How does a small helical protein grip a surface that is greasy in the middle and polar around the edges? The target, an EthD domain-containing protein from Herpotrichiellaceae, presents leucines and a proline among lysines and glutamines, with a polar loop nearby. A binder has to cover the hydrocarbon without leaving polar groups stranded.

Target sequence: MAPVRIYALITKSGELSDEEFHRYWSQEHPKVWLNIEAVKLHITFYSQFHVDKQAQTGLSPLGVPLGQFDGVAIMEADSLETFLEVYQGKDFLKVVLPDEQKFIDHDKSFVMFGHQEDKKVGGEVLVNI

Starting binder, 77 residues: MSEEYKKLMKKAEKVVEEFNEAVDNPDVSLEERQELARKAGWKLKNAVVQGKDLPEFDKAYEFVKELQIKVVVKDAE

Here is the predicted structure of the unmutated complex.
Amino acid sequence: MAPVRIYALITKSGELSDEEFHRYWSQEHPKVWLNIEAVKLHITFYSQFHVDKQAQTGLSPLGVPLGQFDGVAIMEADSLETFLEVYQGKDFLKVVLPDEQKFIDHDKSFVMFGHQEDKKVGGEVLVNI
Amino acid sequence: MSEEYKKLMKKAEKVVEEFNEAVDNPDVSLEERQELARKAGWKLKNAVVQGKDLPEFDKAYEFVKELQIKVVVKDAE
Repeated sequence: MAPVRIYALITKSGELSDEEFHRYWSQEHPKVWLNIEAVKLHITFYSQFHVDKQAQTGLSPLGVPLGQFDGVAIMEADSLETFLEVYQGKDFLKVVLPDEQKFIDHDKSFVMFGHQEDKKVGGEVLVNI
Repeated sequence: MSEEYKKLMKKAEKVVEEFNEAVDNPDVSLEERQELARKAGWKLKNAVVQGKDLPEFDKAYEFVKELQIKVVVKDAE
């Protein structure tokens, strides 16, 4: 069975500044999420992509089509079913989702499921060219 | 069981009833059906979250899990 890769496209809560969102998500939320036993057992990769909207200033005139999200949570699990056991589990619903509600606007956030294909890692090209 | 637990589970049951009624309409497009299912699933998840501090939380979780199965089965028809 091939692993599933998950990209959660996050819009910050309108209650937070950009600085408050990135600080809480970077420093506080992982203490909640990574402490869940189901996460320890089943989530094989967890990474946070922090969008720097200030650093993106001026890129649109260069034809760069900038997205509107504030971050991307990147995860992997052995299967979709294994991932859903985490996301539908008691500890996620009791502990993690309420913590997310402090800094995520779930109405403007989305999740994508797929598989990852690496074509170049560091200096190594992983396909025949 | 507490009155808060009973109110919450009744609210969750109503989500399923409303979903079943909405998708029984033959004029509902696939896109509309998908959105109705998403909203129902989200409402059921939120009912569990609203019960997070109840002594009956484990019971609420299992009850709503069975309701979610009903939505999944209905949506697959």

All structures and outcomes here come from computation, not measurement. Each mutant is made from the template, the best design so far, and compared with it. Mutations always refer to the binder, whose second and third helices face the site.

What happens with K45L and F57N?

Prediction: The modelled interaction gets much weaker, and no reliable pose emerges. In the template, K45 on helix 2 lies against target L93 and L97, while F57 on helix 3 covers target K90 and K94. Either replacement could be responsible.

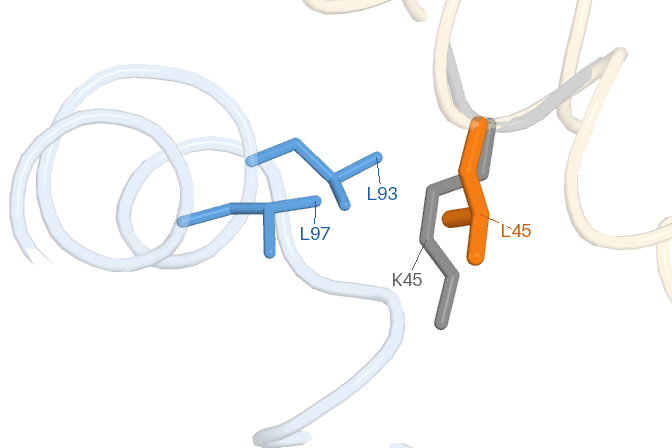
K45L, laid onto the earlier design's pose near target L93 and L97, with the old side chain gray, the new one orange and target residues blue. These views use one predicted model apiece and draw its polar contacts as dashes; the description keeps to bonds found in a majority of the models.

How do V49F and K52I fare?

Prediction: The pair is computed to be strongly unfavorable. On helix 2, V49 normally touches target L97, and K52 rests on target K94 and P98. Bulkier or branched replacements may fit poorly, but the mutant's placement is too uncertain to tell.

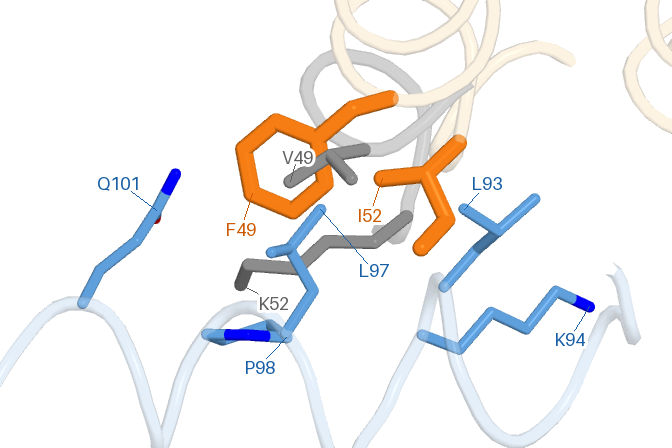
V49F and K52I near target K94, L97 and P98.

What about K52R, F57L and Y61A together?

Prediction: Modelled binding weakens sharply, leaving no dependable pose. The template's Y61, on helix 3, hydrogen-bonds to the backbone of target Q88 and covers G89, K90 and L93. Alanine can do little of this, although the other mutations may also contribute.

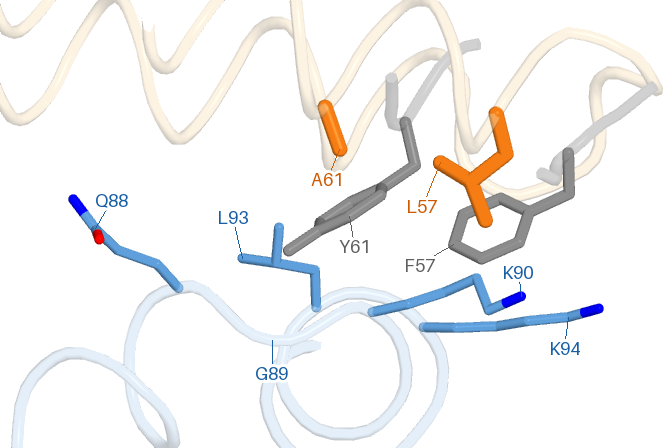
Y61A and F57L near target Q88, K90, L93 and K94.

What follows from W42L with K52Q?

Prediction: The combination is computed to be very unfavorable, and the binder cannot be placed with confidence. Leucine shrinks the helix 2 side chain that meets target H106, while glutamine removes the charge beside target K94 and P98. Their effects cannot be separated.

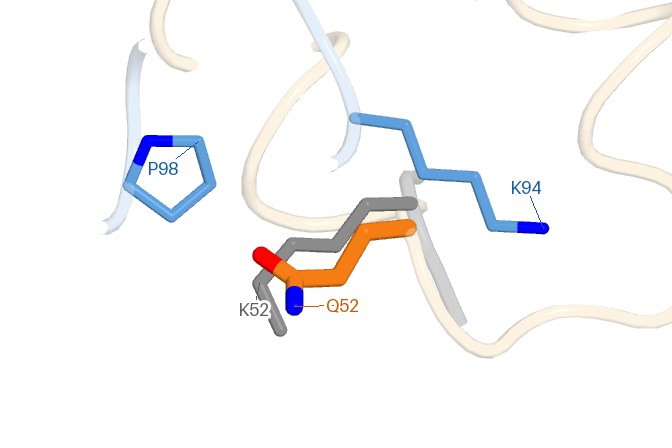
K52Q near target K94 and P98.

How does the template respond to K45M and Y61N?

Prediction: The modelled interaction becomes far weaker, with no clear pose. Methionine could plausibly lie along target L93 and L97 as lysine does, but asparagine lacks tyrosine's reach and broad face. Neither mutation is isolated here.

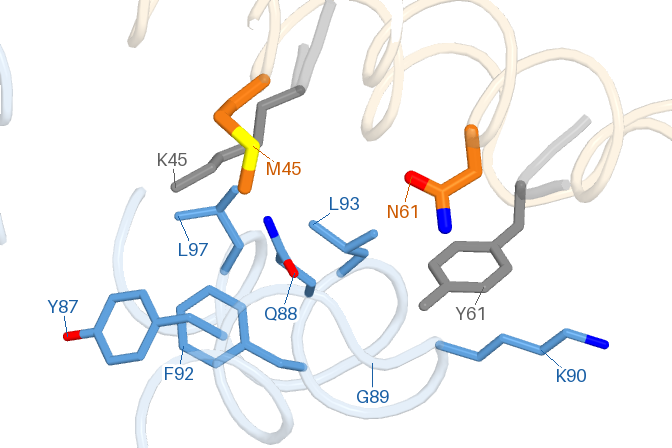
K45M and Y61N near target Q88, K90, L93 and L97.

What do K10E, K45L and F57D do?

Prediction: Together they are computed to be highly unfavorable, and the pose is unresolved. K10, on helix 1, has no lasting target contact. Aspartate at 57 might seem suited to target K90 and K94, but any such attraction does not rescue this mutant.

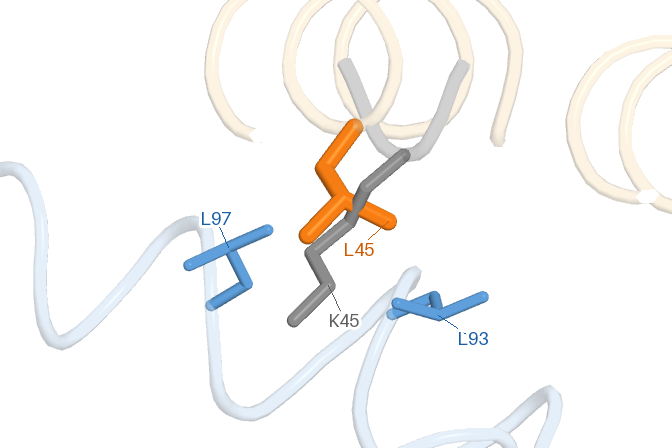
K45L near target L93 and L97.

What is the effect of V49L alone?

Prediction: The modelled interaction gets much weaker, and a reliable pose is lost. Leucine is hydrophobic like valine but reaches farther. Together with the earlier phenylalanine mutant, this suggests little spare room against target L97.

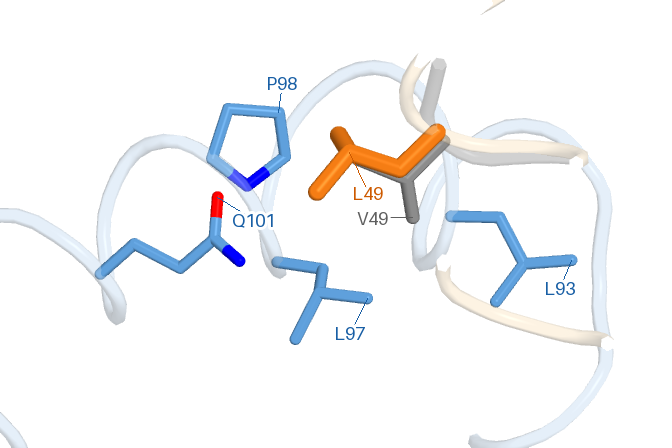
V49L near target L93, L97 and P98.

And K52H alone?

Prediction: This mutation is computed to be unfavorable. Histidine still lies against target K94 and P98, and position 52 even gains a backbone hydrogen bond to K94. The contacts do not explain the decline.

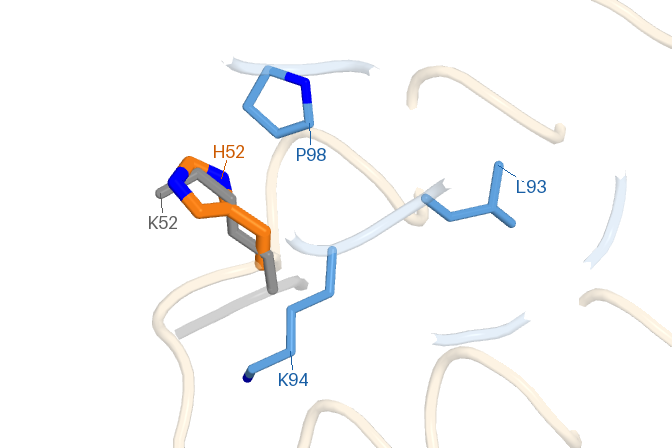
K52H near target K94 and P98.

How do V48I, Y61Q and Q68N fare together?

Prediction: Computed binding falls steeply, with no trustworthy pose. Isoleucine adds bulk on helix 2 where V48 meets target L93, and glutamine removes the ring covering that same leucine. Q68, on helix 3, has no persistent contact in the template. The cause remains ambiguous.

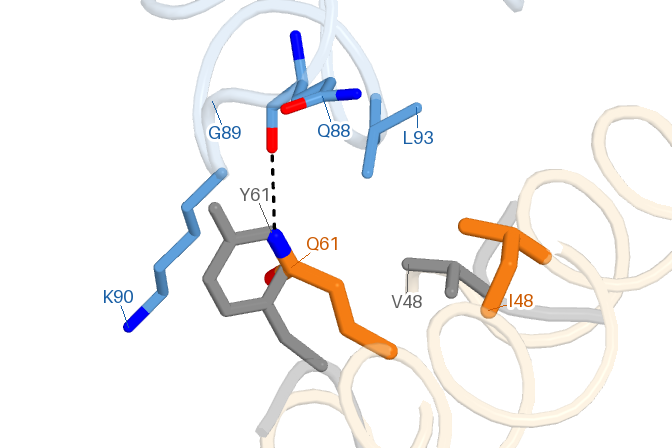
Y61Q and V48I near target Q88, K90 and L93.

What comes of Q34I, W42L and Q68N?

Prediction: The modelled interaction is essentially unchanged, so the template stays. L42 touches target D107 as well as H106, while positions 34 and 68 make no steady contact. Binder R38 gains a hydrogen bond to the target's D107 backbone, and binder N46 one to target Q101. Tryptophan thus appears dispensable at 42.

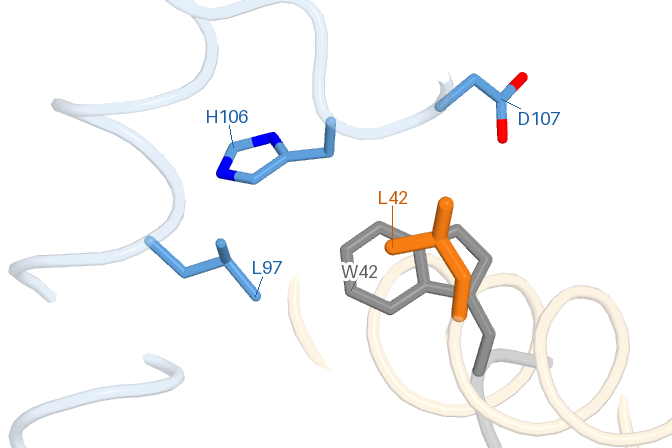
W42L near target H106 and D107.

What does K45R do?

Prediction: The mutation is computed to be favorable, and this mutant becomes the template. Where lysine lies on target L93 and L97, arginine rests against target Y87 and hydrogen-bonds to its backbone. Its longer reach and flat, hydrogen-donating tip probably suit this edge of the patch.

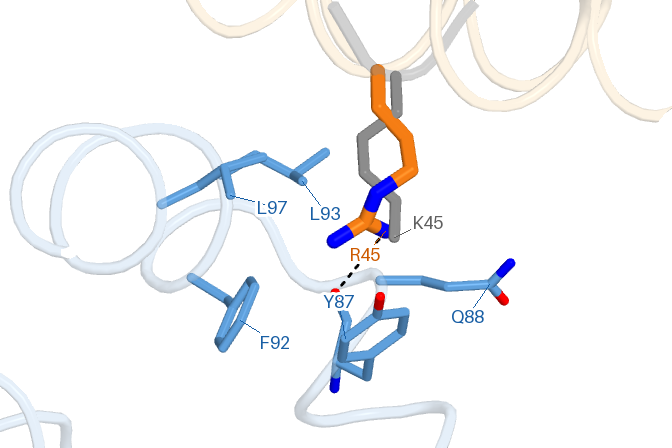
K45R near target Y87, L93 and L97.

What happens when W42L and F57S are added?

Prediction: The modelled interaction gets stronger, and both are carried forward. L42 keeps the contact with target H106, and S57 trades phenylalanine's packing for a hydrogen bond to target K94. Binder R38 now bonds to the target's D107 backbone and touches F110, while R45 reaches target L93. Neither mutation can take sole credit.

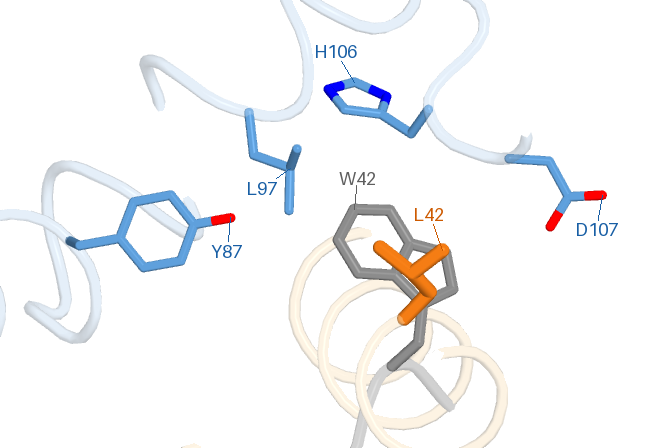
W42L near target H106 and D107.

How does R38K fare alone?

Prediction: It is computed to be unfavorable. Lysine at this helix 2 position bonds to the backbones of target D107 and S109 but gives up F110. Binder R45 also loses target Y87 and Q88, and touches L97 instead. That lost anchoring may outweigh the new bond.

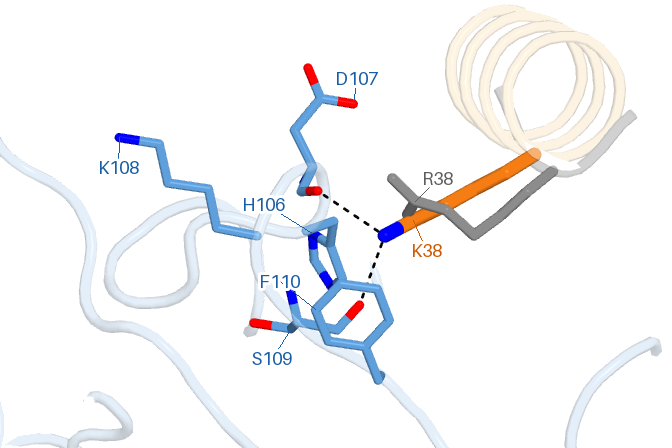
R38K near target D107, S109 and F110.

What about K11E, A47V and V72P?

Prediction: Modelled binding gets far weaker, although none of these positions, one per helix, steadily touches the target. Binder R38 gains a salt bridge to target D107 but leaves F110, and R45 loses target Q88. Proline may distort helix 3, though that is only an inference.

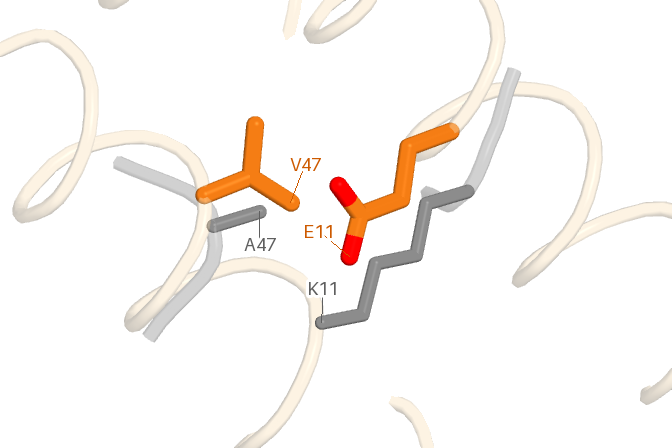
K11E and A47V, with no target residue close enough to be drawn.

What results from E13D, R38K and I69A?

Prediction: The set is computed to be strongly unfavorable. K38 only grazes the target's loop, and R45 again lets go of target Y87 and Q88. Positions 13 and 69 make no lasting target contact, so their mutations might act by loosening the binder's fold.

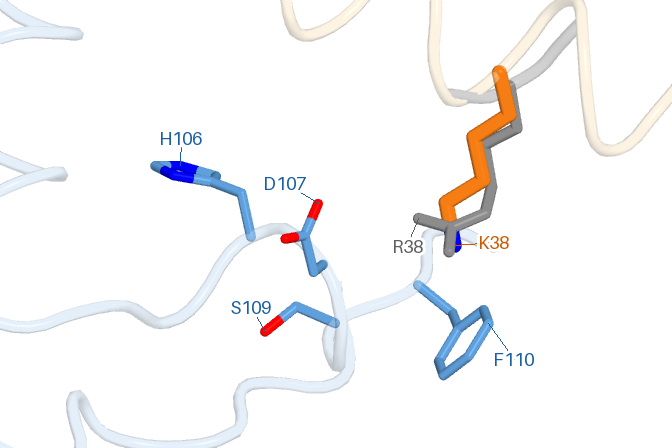
R38K near target D107, S109 and F110.

What does Y61D do by itself?

Prediction: The modelled interaction weakens drastically, and no convincing pose remains. Aspartate offers a charge near target K90 but cannot cover G89 and L93 or easily reach the Q88 backbone. Every mutant replacing Y61 loses its pose, suggesting that the tyrosine is an anchor.

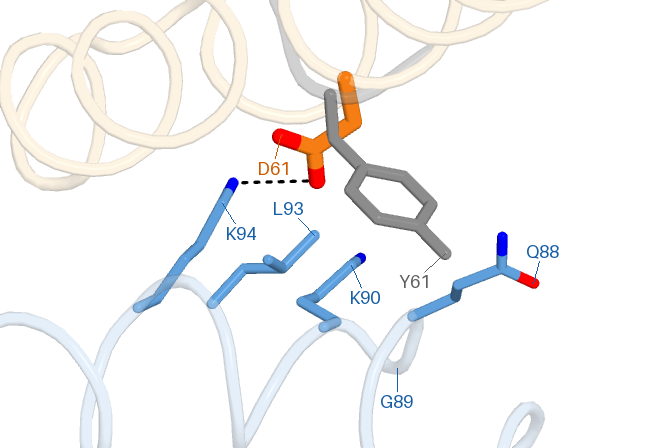
Y61D near target Q88, G89, K90 and L93.

How do E35K, R38K and K59L fare together?

Prediction: The trio is computed to be favorable and becomes the template. K38 lies against target D107 and bonds to the D107 and S109 backbones, this time with R45 keeping its partners. Binder L42 gains target D107, and binder Q68 bonds to target Q88. Since R38K alone is unfavorable, E35K on helix 2 or K59L on helix 3 presumably helps indirectly, as neither steadily touches the target.

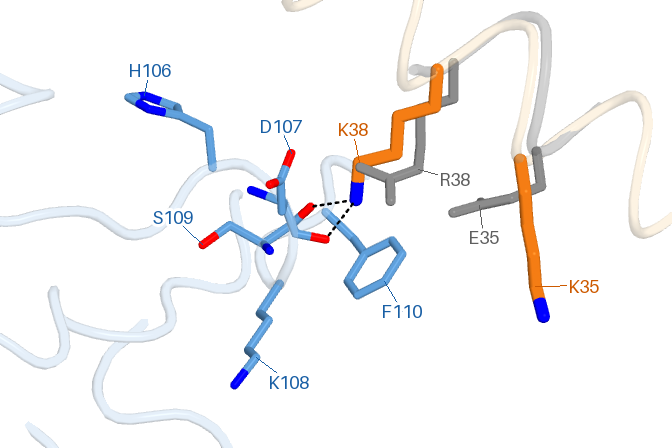
R38K and E35K, with target D107, S109 and F110.

What is the effect of K38S with K52R?

Prediction: The modelled interaction gets weaker. R52 preserves the packing on target K94 and P98, but serine at 38 loses hold of the loop, probably because it is too short. The contacts of binder L42 with target D107 and binder Q68 with target Q88 also disappear.

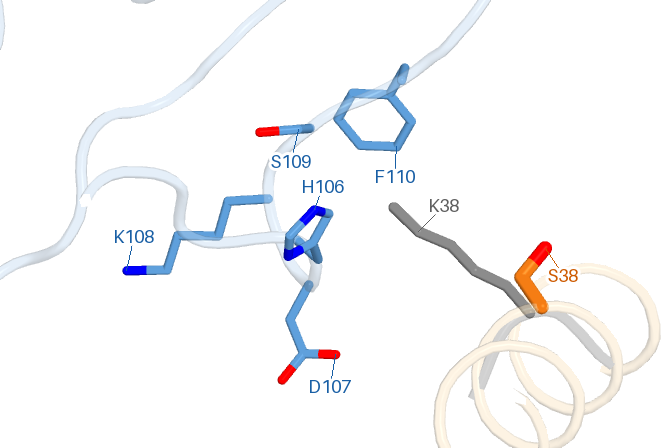
K38S near target D107 and S109.

The best design overall carries E35K, R38K, W42L, K45R, F57S and K59L. Its interface is confidently modelled, and its predicted interaction is far stronger than that of the starting binder.

Final sequence: MSEEYKKLMKKAEKVVEEFNEAVDNPDVSLEERQKLAKKAGLKLRNAVVQGKDLPESDLAYEFVKELQIKVVVKDAE

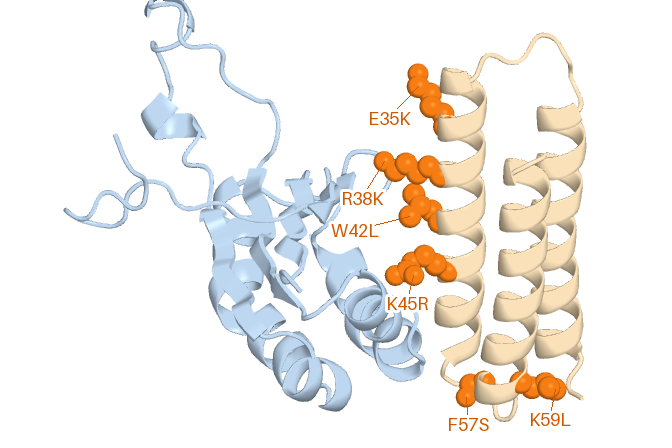
The whole final complex, with the target pale blue, the binder pale orange and side chains that differ from the start as orange spheres.

What does this target want from a binder? The predictions favor compact hydrophobic side chains, V48 and V49, against target L93 and L97, and tyrosine at 61 to cover G89, K90 and L93 while bonding to the Q88 backbone. They favor arginine at 45 for target Y87 and Q88, and lysine at 52 along target K94 and P98.

Polar partners complete the modelled rim: binder S57 and D58 engage the target's lysines, N46 meets Q101, and Q68 meets Q88. At the target's loop, leucine suffices at 42, K39 pairs with D107, and position 38 appears to need a long, positive side chain, with lysine favored only alongside E35K and K59L.

The predictions argue against enlarging V49, replacing Y61 or putting histidine at 52. Less certainly, they discourage shortening residue 38 and making changes away from the interface that could disturb the binder's helices.